The surface covered by the starting nanobody combines a methionine-rich turn, the largely hydrophobic strand that follows it, and several nearby glutamates. It belongs to the biotin/lipoyl-binding carrier protein of Saccharopolyspora sp. HNM0983. Every structure described here, like every gain or loss in binding, is a computational estimate and has not been measured.

Target sequence: MAEEIRAEMVANVMSVSVTAGDRVGDGDALVLLESMKMEIPVLSEVSGTVAQVGVQAGDVVQEGDLIATVE

Starting nanobody: QVQLVESGGGSVQAGGSLRLSCAASGSSISNYVMAWFRQAPGKGREGVAVIGRVPVYLDAVKGRFTISQDNAKNTLYLQMNSLKPEDTAMYYCAASSSSRGRYVVLPEGQADYWGQGTQVTVSS

Co-folded model of the target and the binder:
């Protein structure tokens, strides 16, 4: 079952910790976002394999933009 | 309607710790997104920590501060460790009824309820 992780607000992508094909566990960081000087460590809610990473460092995301998919 | 009262502020030396409390009355804090803000002299009020479903922190305090919430006691906390002089500020408890999400960044203008603040002073 795939989990889609989407941005919940406008944010800067500070770093990306994963790439497609990587295995992640529940609670592992996928990307680090920044909004209004607040650090947002976007975490996987499942254990699985990263199917897609939709962002790169330096991007600005909008609410609803795909960050990553974990299968 | 919720009323918020902060406590636990004071003066400490750099490297010290304080635990701030925010006692709520009139409504359950479980109905709100709860946050801590701070305002240093001559500066604007900035978000420090917000607890949606997952806590989010100001970059400058990450790893040193921990926000937590005890719904049974209707109380929000901020554990502040490894304090630095630049943490000197008036600290405010805030609640938003309109914000929701797993990760919440709460602009000052979206906080609906505020406490009167508690002063934290960190000397070197």
């Amino acid at each position: 079952m795939a989990e889609e992780i989407r941005a919940e607000m406008v944010a800067n992508v500070m770093s990306v910790s994963v790439t497609a094909g990587d295995r992640v566990g529940d609670g592992d960081a996928l990307v680090l976002l920044e909004s209004m000087k607040m650090e947002i460590p976007v975490l996987s809610e499942v254990s699985g394999t990263v199917a897609q990473v939709g962002v790169q460092a330096g991007d600005v995301v909008q609410e609803g933009d795909l960050i990553a998919t974990v299968e | 309607q919720v009323q918020l009262v902060e406590s636990g502020g004071g003066s400490v030396q750099a490297g010290g710790s304080l635990r701030l409390s925010c006692a709520a009355s009139g409504s359950s804090i479980s109905n709100y997104v709860m946050a801590w803000f701070r305002q240093a002299p001559g500066k604007g009020r900035e978000g420090v920590a917000v607890i949606g479903r997952v806590p989010v922190y100001l970059d400058a305090v990450k790893g040193r501060f921990t926000i937590s919430q005890d719904n049974a006691k209707n109380t929000l906390y901020l554990q502040m460790n490894s304090l630095k002089p630049e943490d000197t500020a008036m600290y405010y408890c805030a609640a938003s009824s309109s914000s929701r999400g797993r990760y919440v960044v709460l602009p000052e203008g979206q906080a609906d309820y505020w406490g009167q603040g508690t002063q934290v002073t960190v000397s070197s």

Residues are numbered sequentially along each chain, without an antibody numbering scheme. All edits are to the binder, and each mutant is built on and compared with the current lead, initially the starting nanobody.

## Mutant 1: R102V

R102V replaces a CDR3 arginine that forms a salt bridge with target E45 and a backbone hydrogen bond to target E8. Predicted binding worsens sharply, and the edit is discarded. No reliable complex emerges, perhaps because a short, β-branched valine neither reaches E45 nor supports the loop against E8.

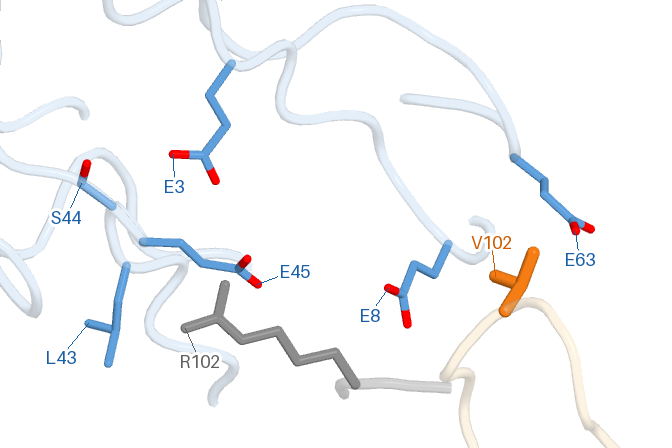
R102V on the earlier pose near target E8 and E45, with the old side chain gray, the new one orange and target residues blue. The close-ups each come from a single predicted structure, whose polar contacts are dashed; the text counts only contacts that most of the models share.

## Mutant 2: V56L

V56L enlarges a CDR2 valine resting on target M38. Its computed binding is judged far worse than the current lead's, so valine stays. The binder's placement becomes uncertain. Since both residues are hydrophobic, size or shape is the likely problem.

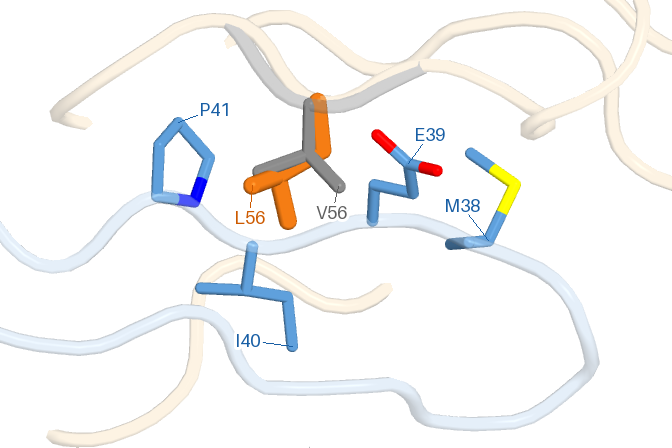
V56L on the earlier pose, beside target M38 and I40.

## Mutant 3: L58M

L58M alters a CDR2 leucine lying against target K37 and M38. The model suggests that affinity ends up much lower, and leucine is retained. There is no dependable structure to inspect, but flexible methionine may fit this turn less well than branched leucine.

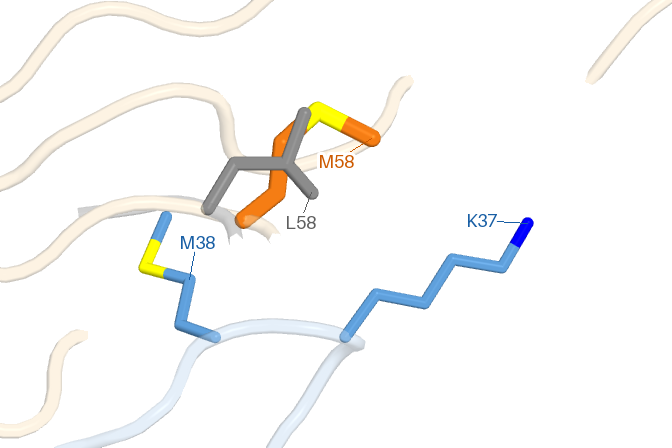
L58M beside target K37 and M38.

## Mutant 4: V56S+L58V+Y103W

V56S+L58V shrinks the CDR2 side chains on the target's K37–M38 turn. Y103W enlarges a CDR3 tyrosine that contacts target I40 and V42 and hydrogen-bonds to E8 and the L43 backbone. With these edits the modelled complex weakens greatly, and none is kept. No clear binding mode remains. Lost packing and crowding by tryptophan are both plausible causes.

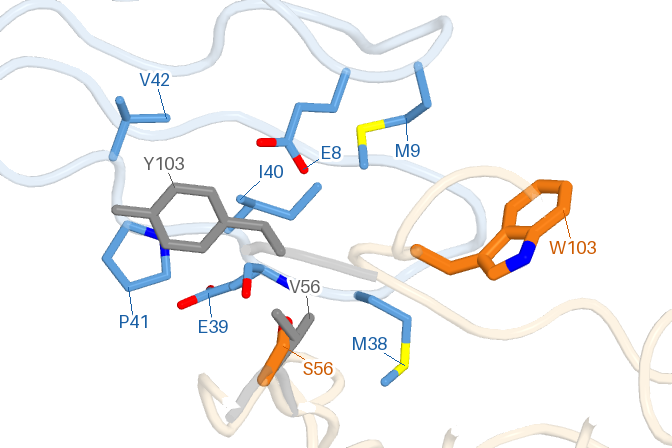
Y103W and V56S on the earlier pose, near target E8, M38 and I40.

## Mutant 5: L58I+Y103G+V105H

L58I+Y103G+V105H changes the leucine on the target's turn, the tyrosine on its strand, and a CDR3 valine nestled among target M36, M38 and I40. The probable result is severe impairment, so the current lead stands. The binder cannot be placed reliably. Glycine removes a ring and histidine brings polarity to a hydrophobic patch, but the edits' effects cannot be separated.

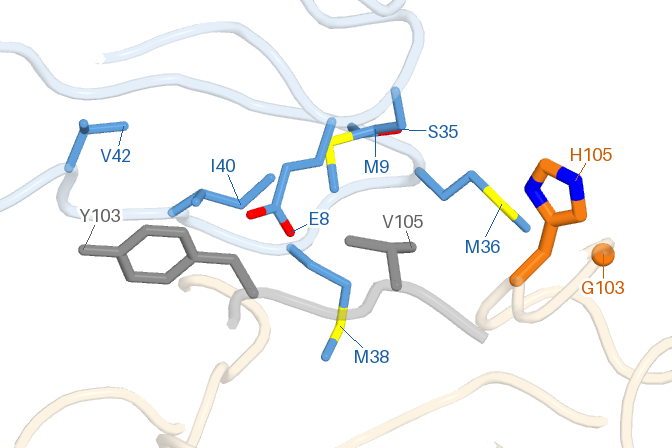
V105H and Y103G on the earlier pose, near target M36, M38 and I40.

## Mutant 6: Y57P+G101K+Y103D

Y57P+G101K+Y103D replaces a CDR2 tyrosine whose backbone pairs with that of target E39, a CDR3 glycine grazing target E8, and the tyrosine on target I40 and V42. Expected binding falls steeply, and the set is rejected. The geometry is unresolved, although proline lacks a backbone hydrogen-bond donor and aspartate could be repelled by E8.

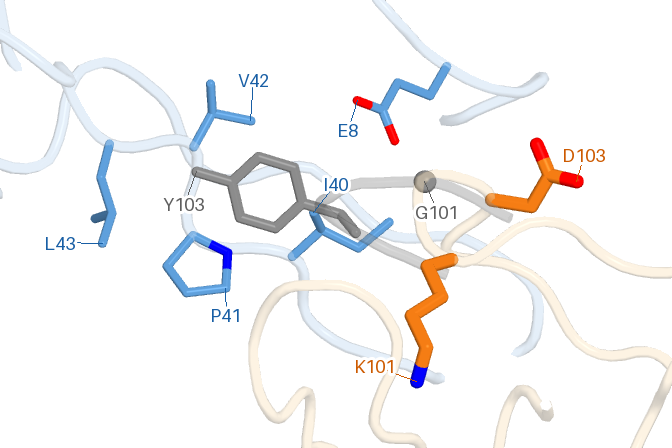
Y103D and G101K on the earlier pose, near target E8, I40 and V42.

## Mutant 7: Y103I

Y103I changes only the tyrosine that lies on target I40 and V42 and bonds to E8 and L43. Against the current lead, its predicted binding is far worse, and tyrosine stays. No convincing complex forms, which suggests that hydrophobicity alone cannot replace the flat ring or its hydroxyl.

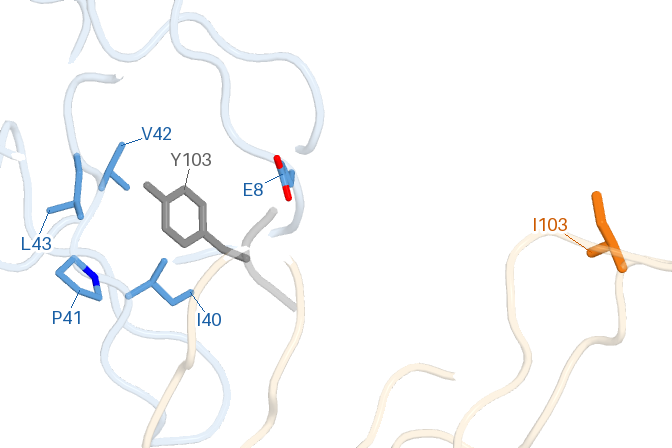
Y103I on the earlier pose, near target I40, V42 and L43.

## Mutant 8: P107I

P107I replaces a CDR3 proline in contact with target M36. The model suggests that this leaves affinity higher than before, and the mutant becomes the current lead.

I107 itself only brushes target M9 and M36, and the larger changes lie elsewhere. Binder R53 gains a salt bridge to target D26, and both R53 and V54 settle against target L43. Meanwhile target E39 loses its backbone bond to binder Y57 and its packing with D59 and K62. Removing the rigid proline may let the binder shift towards L43.

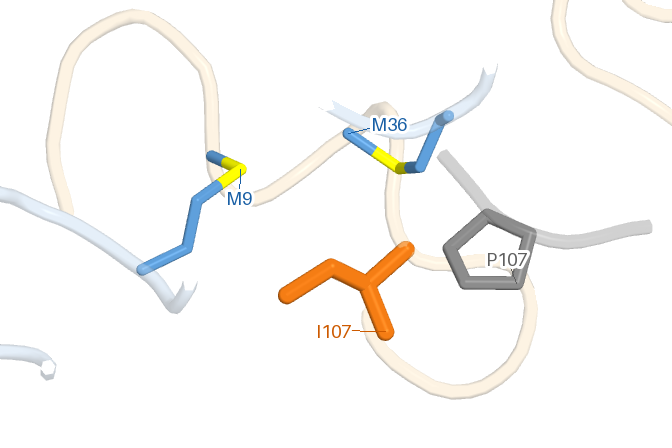
P107I beside target M9 and M36.

## Mutant 9: R53L+L58P+G101R

R53L+L58P+G101R alters the CDR2 arginine on target D26 and L43, the leucine on target K37, and the glycine near target E8. Owing to these edits, the predicted complex weakens drastically, and they are dropped. No trustworthy arrangement is found. The loss of the salt-bridging charge or a proline-distorted CDR2 could contribute.

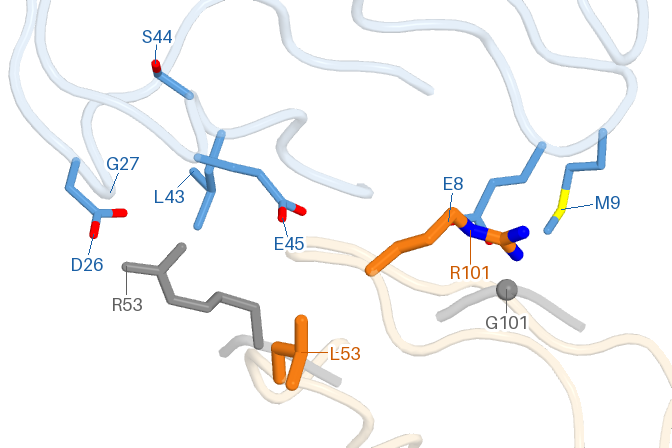
R53L and G101R on the earlier pose, near target D26, L43 and E8.

## Mutant 10: V56L+L58P+L106I

V56L+L58P+L106I changes the valine now on target M38 and I40, the leucine on K37, and a CDR3 leucine on M36 and M38. The prediction is a large impairment, leaving the current lead in place. The interface is undefined. V56L was already harmful alone in the starting design, so little can be inferred about the other edits.

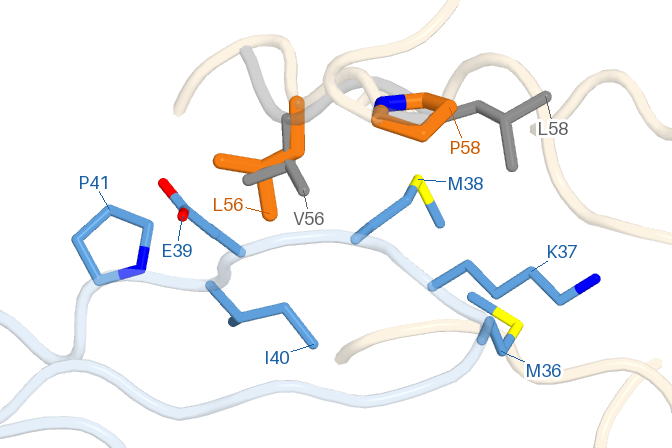
V56L and L58P near target K37, M38 and I40.

## Mutant 11: R102S

R102S shortens the arginine that pairs with target E45 and bonds through its backbone to E8. Modelled binding worsens, and serine is not adopted. S102 scarcely reaches E8, and binder Y103 also loses its backbone bond there. Binder G101 gains such a bond and I107 closes on target M36, but these apparently do not compensate.

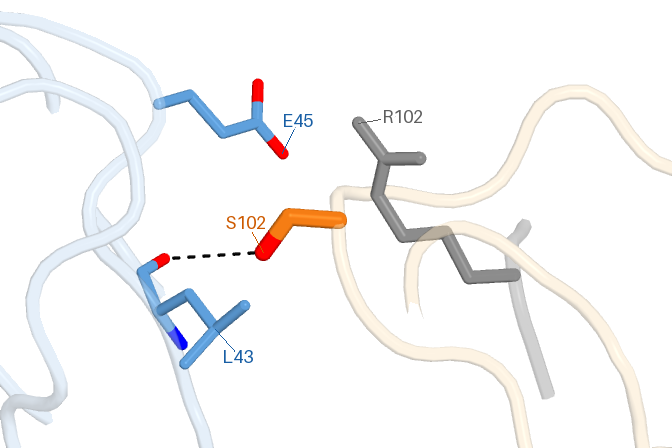
R102S near target L43 and E45, with the old binder laid onto the new pose.

## Mutant 12: R102Y

R102Y puts an aromatic ring in place of the same arginine, the partner of target E8 and E45. Its computed binding is judged better, making this mutant the current lead. Y102 gives up the salt bridge but keeps the backbone bond to E8. Taken with valine and serine, this suggests that a large side chain supporting the loop matters more here than positive charge.

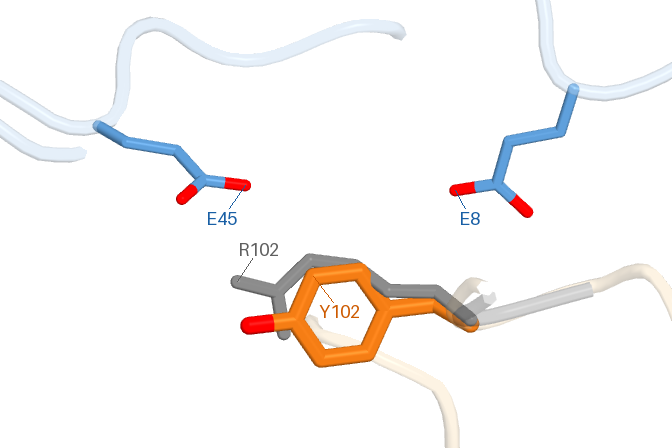
R102Y beside target E8 and E45.

## Mutant 13: D59S

D59S replaces a CDR2 aspartate that rests on target K37, pairs with its backbone, and sits near the like-charged E39. The model puts affinity far lower, so aspartate remains. S59 keeps the backbone pairing and adds a hydrogen bond to the K37 backbone, but no longer packs against that residue. The lost packing may matter, though the contacts do not explain so large a drop.

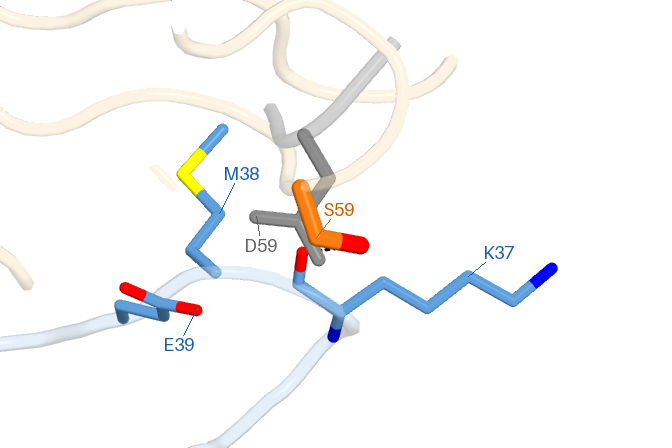
D59S beside target K37, M38 and E39.

## Mutant 14: L58F

L58F enlarges the leucine against target K37. With this edit the modelled complex weakens severely, and leucine is kept. The binder finds no well-defined position. Together with L58M, this points to a site sensitive to side-chain shape.

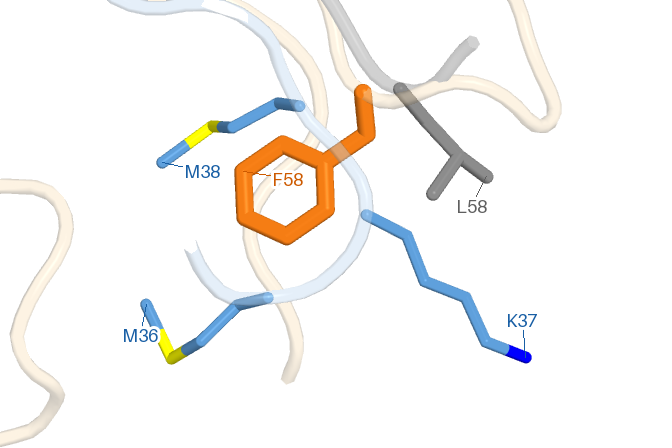
L58F beside target M36, K37 and M38.

## Mutant 15: Y57I+Y102N+L106V

Y57I+Y102N+L106V shrinks a tyrosine now skimming target K37 to E39, the tyrosine bonded to target E8, and the leucine on target M36 and M38. A major impairment is probable, and the current lead is unchanged. Without a credible structure, reduced support for CDR3 and poorer coverage of the methionines remain only possibilities.

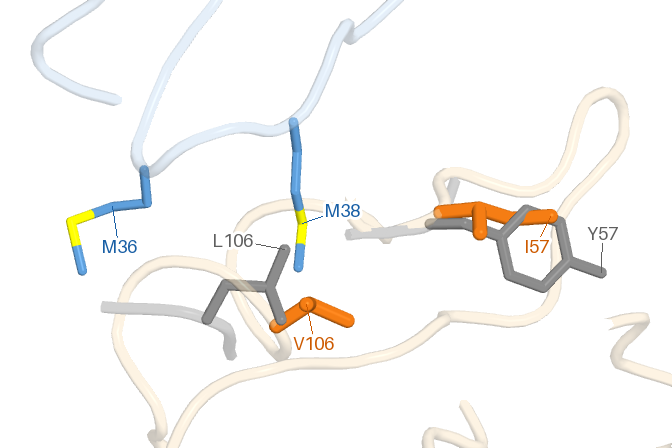
L106V and Y57I with target M36 and M38.

## Mutant 16: Y57F+D59N+V104Y

Y57F+D59N+V104Y changes the tyrosine skimming the target's turn, the aspartate on target K37 near E39, and a CDR3 valine in slight contact with target E8 and M9. Predicted binding improves, and all three edits enter the current lead.

F57 remains peripheral. N59 keeps the backbone pairing with K37, adds a hydrogen bond to that backbone, and lies against both K37 and M38. Y104 gains a backbone bond to E8, while binder R100 forms a salt bridge with target E63. Asparagine may relieve repulsion from E39 while preserving the packing that serine lost, but no single edit can be credited.

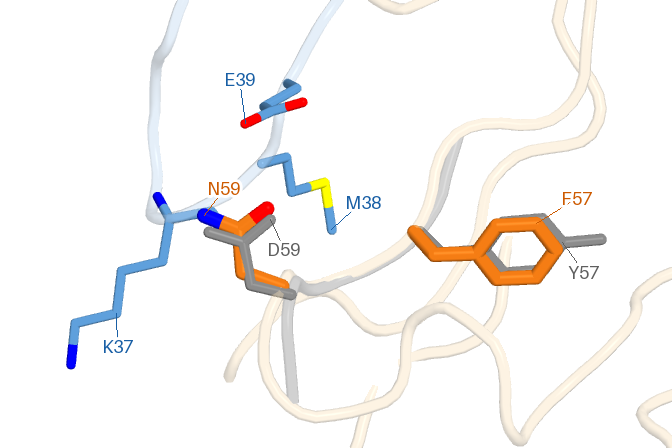
D59N and Y57F beside target K37, M38 and E39.

## Mutant 17: N59D+Y102R+Y104T

N59D+Y102R+Y104T replaces the asparagine on target K37 and M38 and two tyrosines whose backbones bond to target E8. In the current lead, Y102 also touches and hydrogen-bonds to target E45. The mutant's computed binding is judged worse, and it is set aside.

R102 restores the E45 salt bridge, but D59 again places negative charge near E39, T104 loses the E8 bond, and binder R100 no longer pairs with target E63. These losses appear collectively to outweigh the recovered bridge.

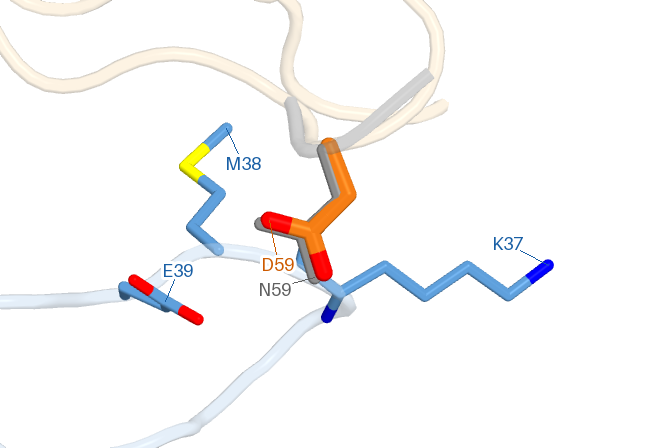
N59D beside target K37, M38 and E39.

## The resulting interface

The best design overall is mutant 16, which carries Y57F+D59N+R102Y+V104Y+P107I and is predicted to bind far better than the starting nanobody.

Final sequence: QVQLVESGGGSVQAGGSLRLSCAASGSSISNYVMAWFRQAPGKGREGVAVIGRVPVFLNAVKGRFTISQDNAKNTLYLQMNSLKPEDTAMYYCAASSSSRGYYYVLIEGQADYWGQGTQVTVSS

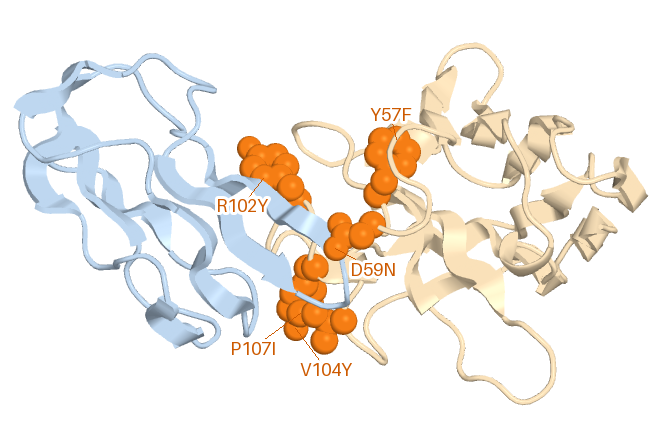
The whole final complex, with the target pale blue, the binder pale orange and side chains that differ from the start as orange spheres.

The predictions favor closely fitted hydrophobic side chains along the target's turn and strand: binder V56 on M38 and I40, L58 on K37, L106 on M36 and M38, and aromatic Y103 on I40. Binder V54 extends this cover to target P41 and L43, and isoleucine, near target M9, is preferred to proline at binder position 107.

Around this core, they favor backbone hydrogen bonds from binder positions 102 to 104 to target E8, with tyrosines at all three in the best design. That design also sets neutral N59 against the target K37 backbone, and pairs binder R53, K62 and R100 with target D26, E39 and E63, respectively.

The predictions argue against small residues at binder position 102, serine at 59 and isoleucine at 103. They also disfavor seemingly conservative edits at 56 and 58, where the target appears to select for shape as well as hydrophobicity.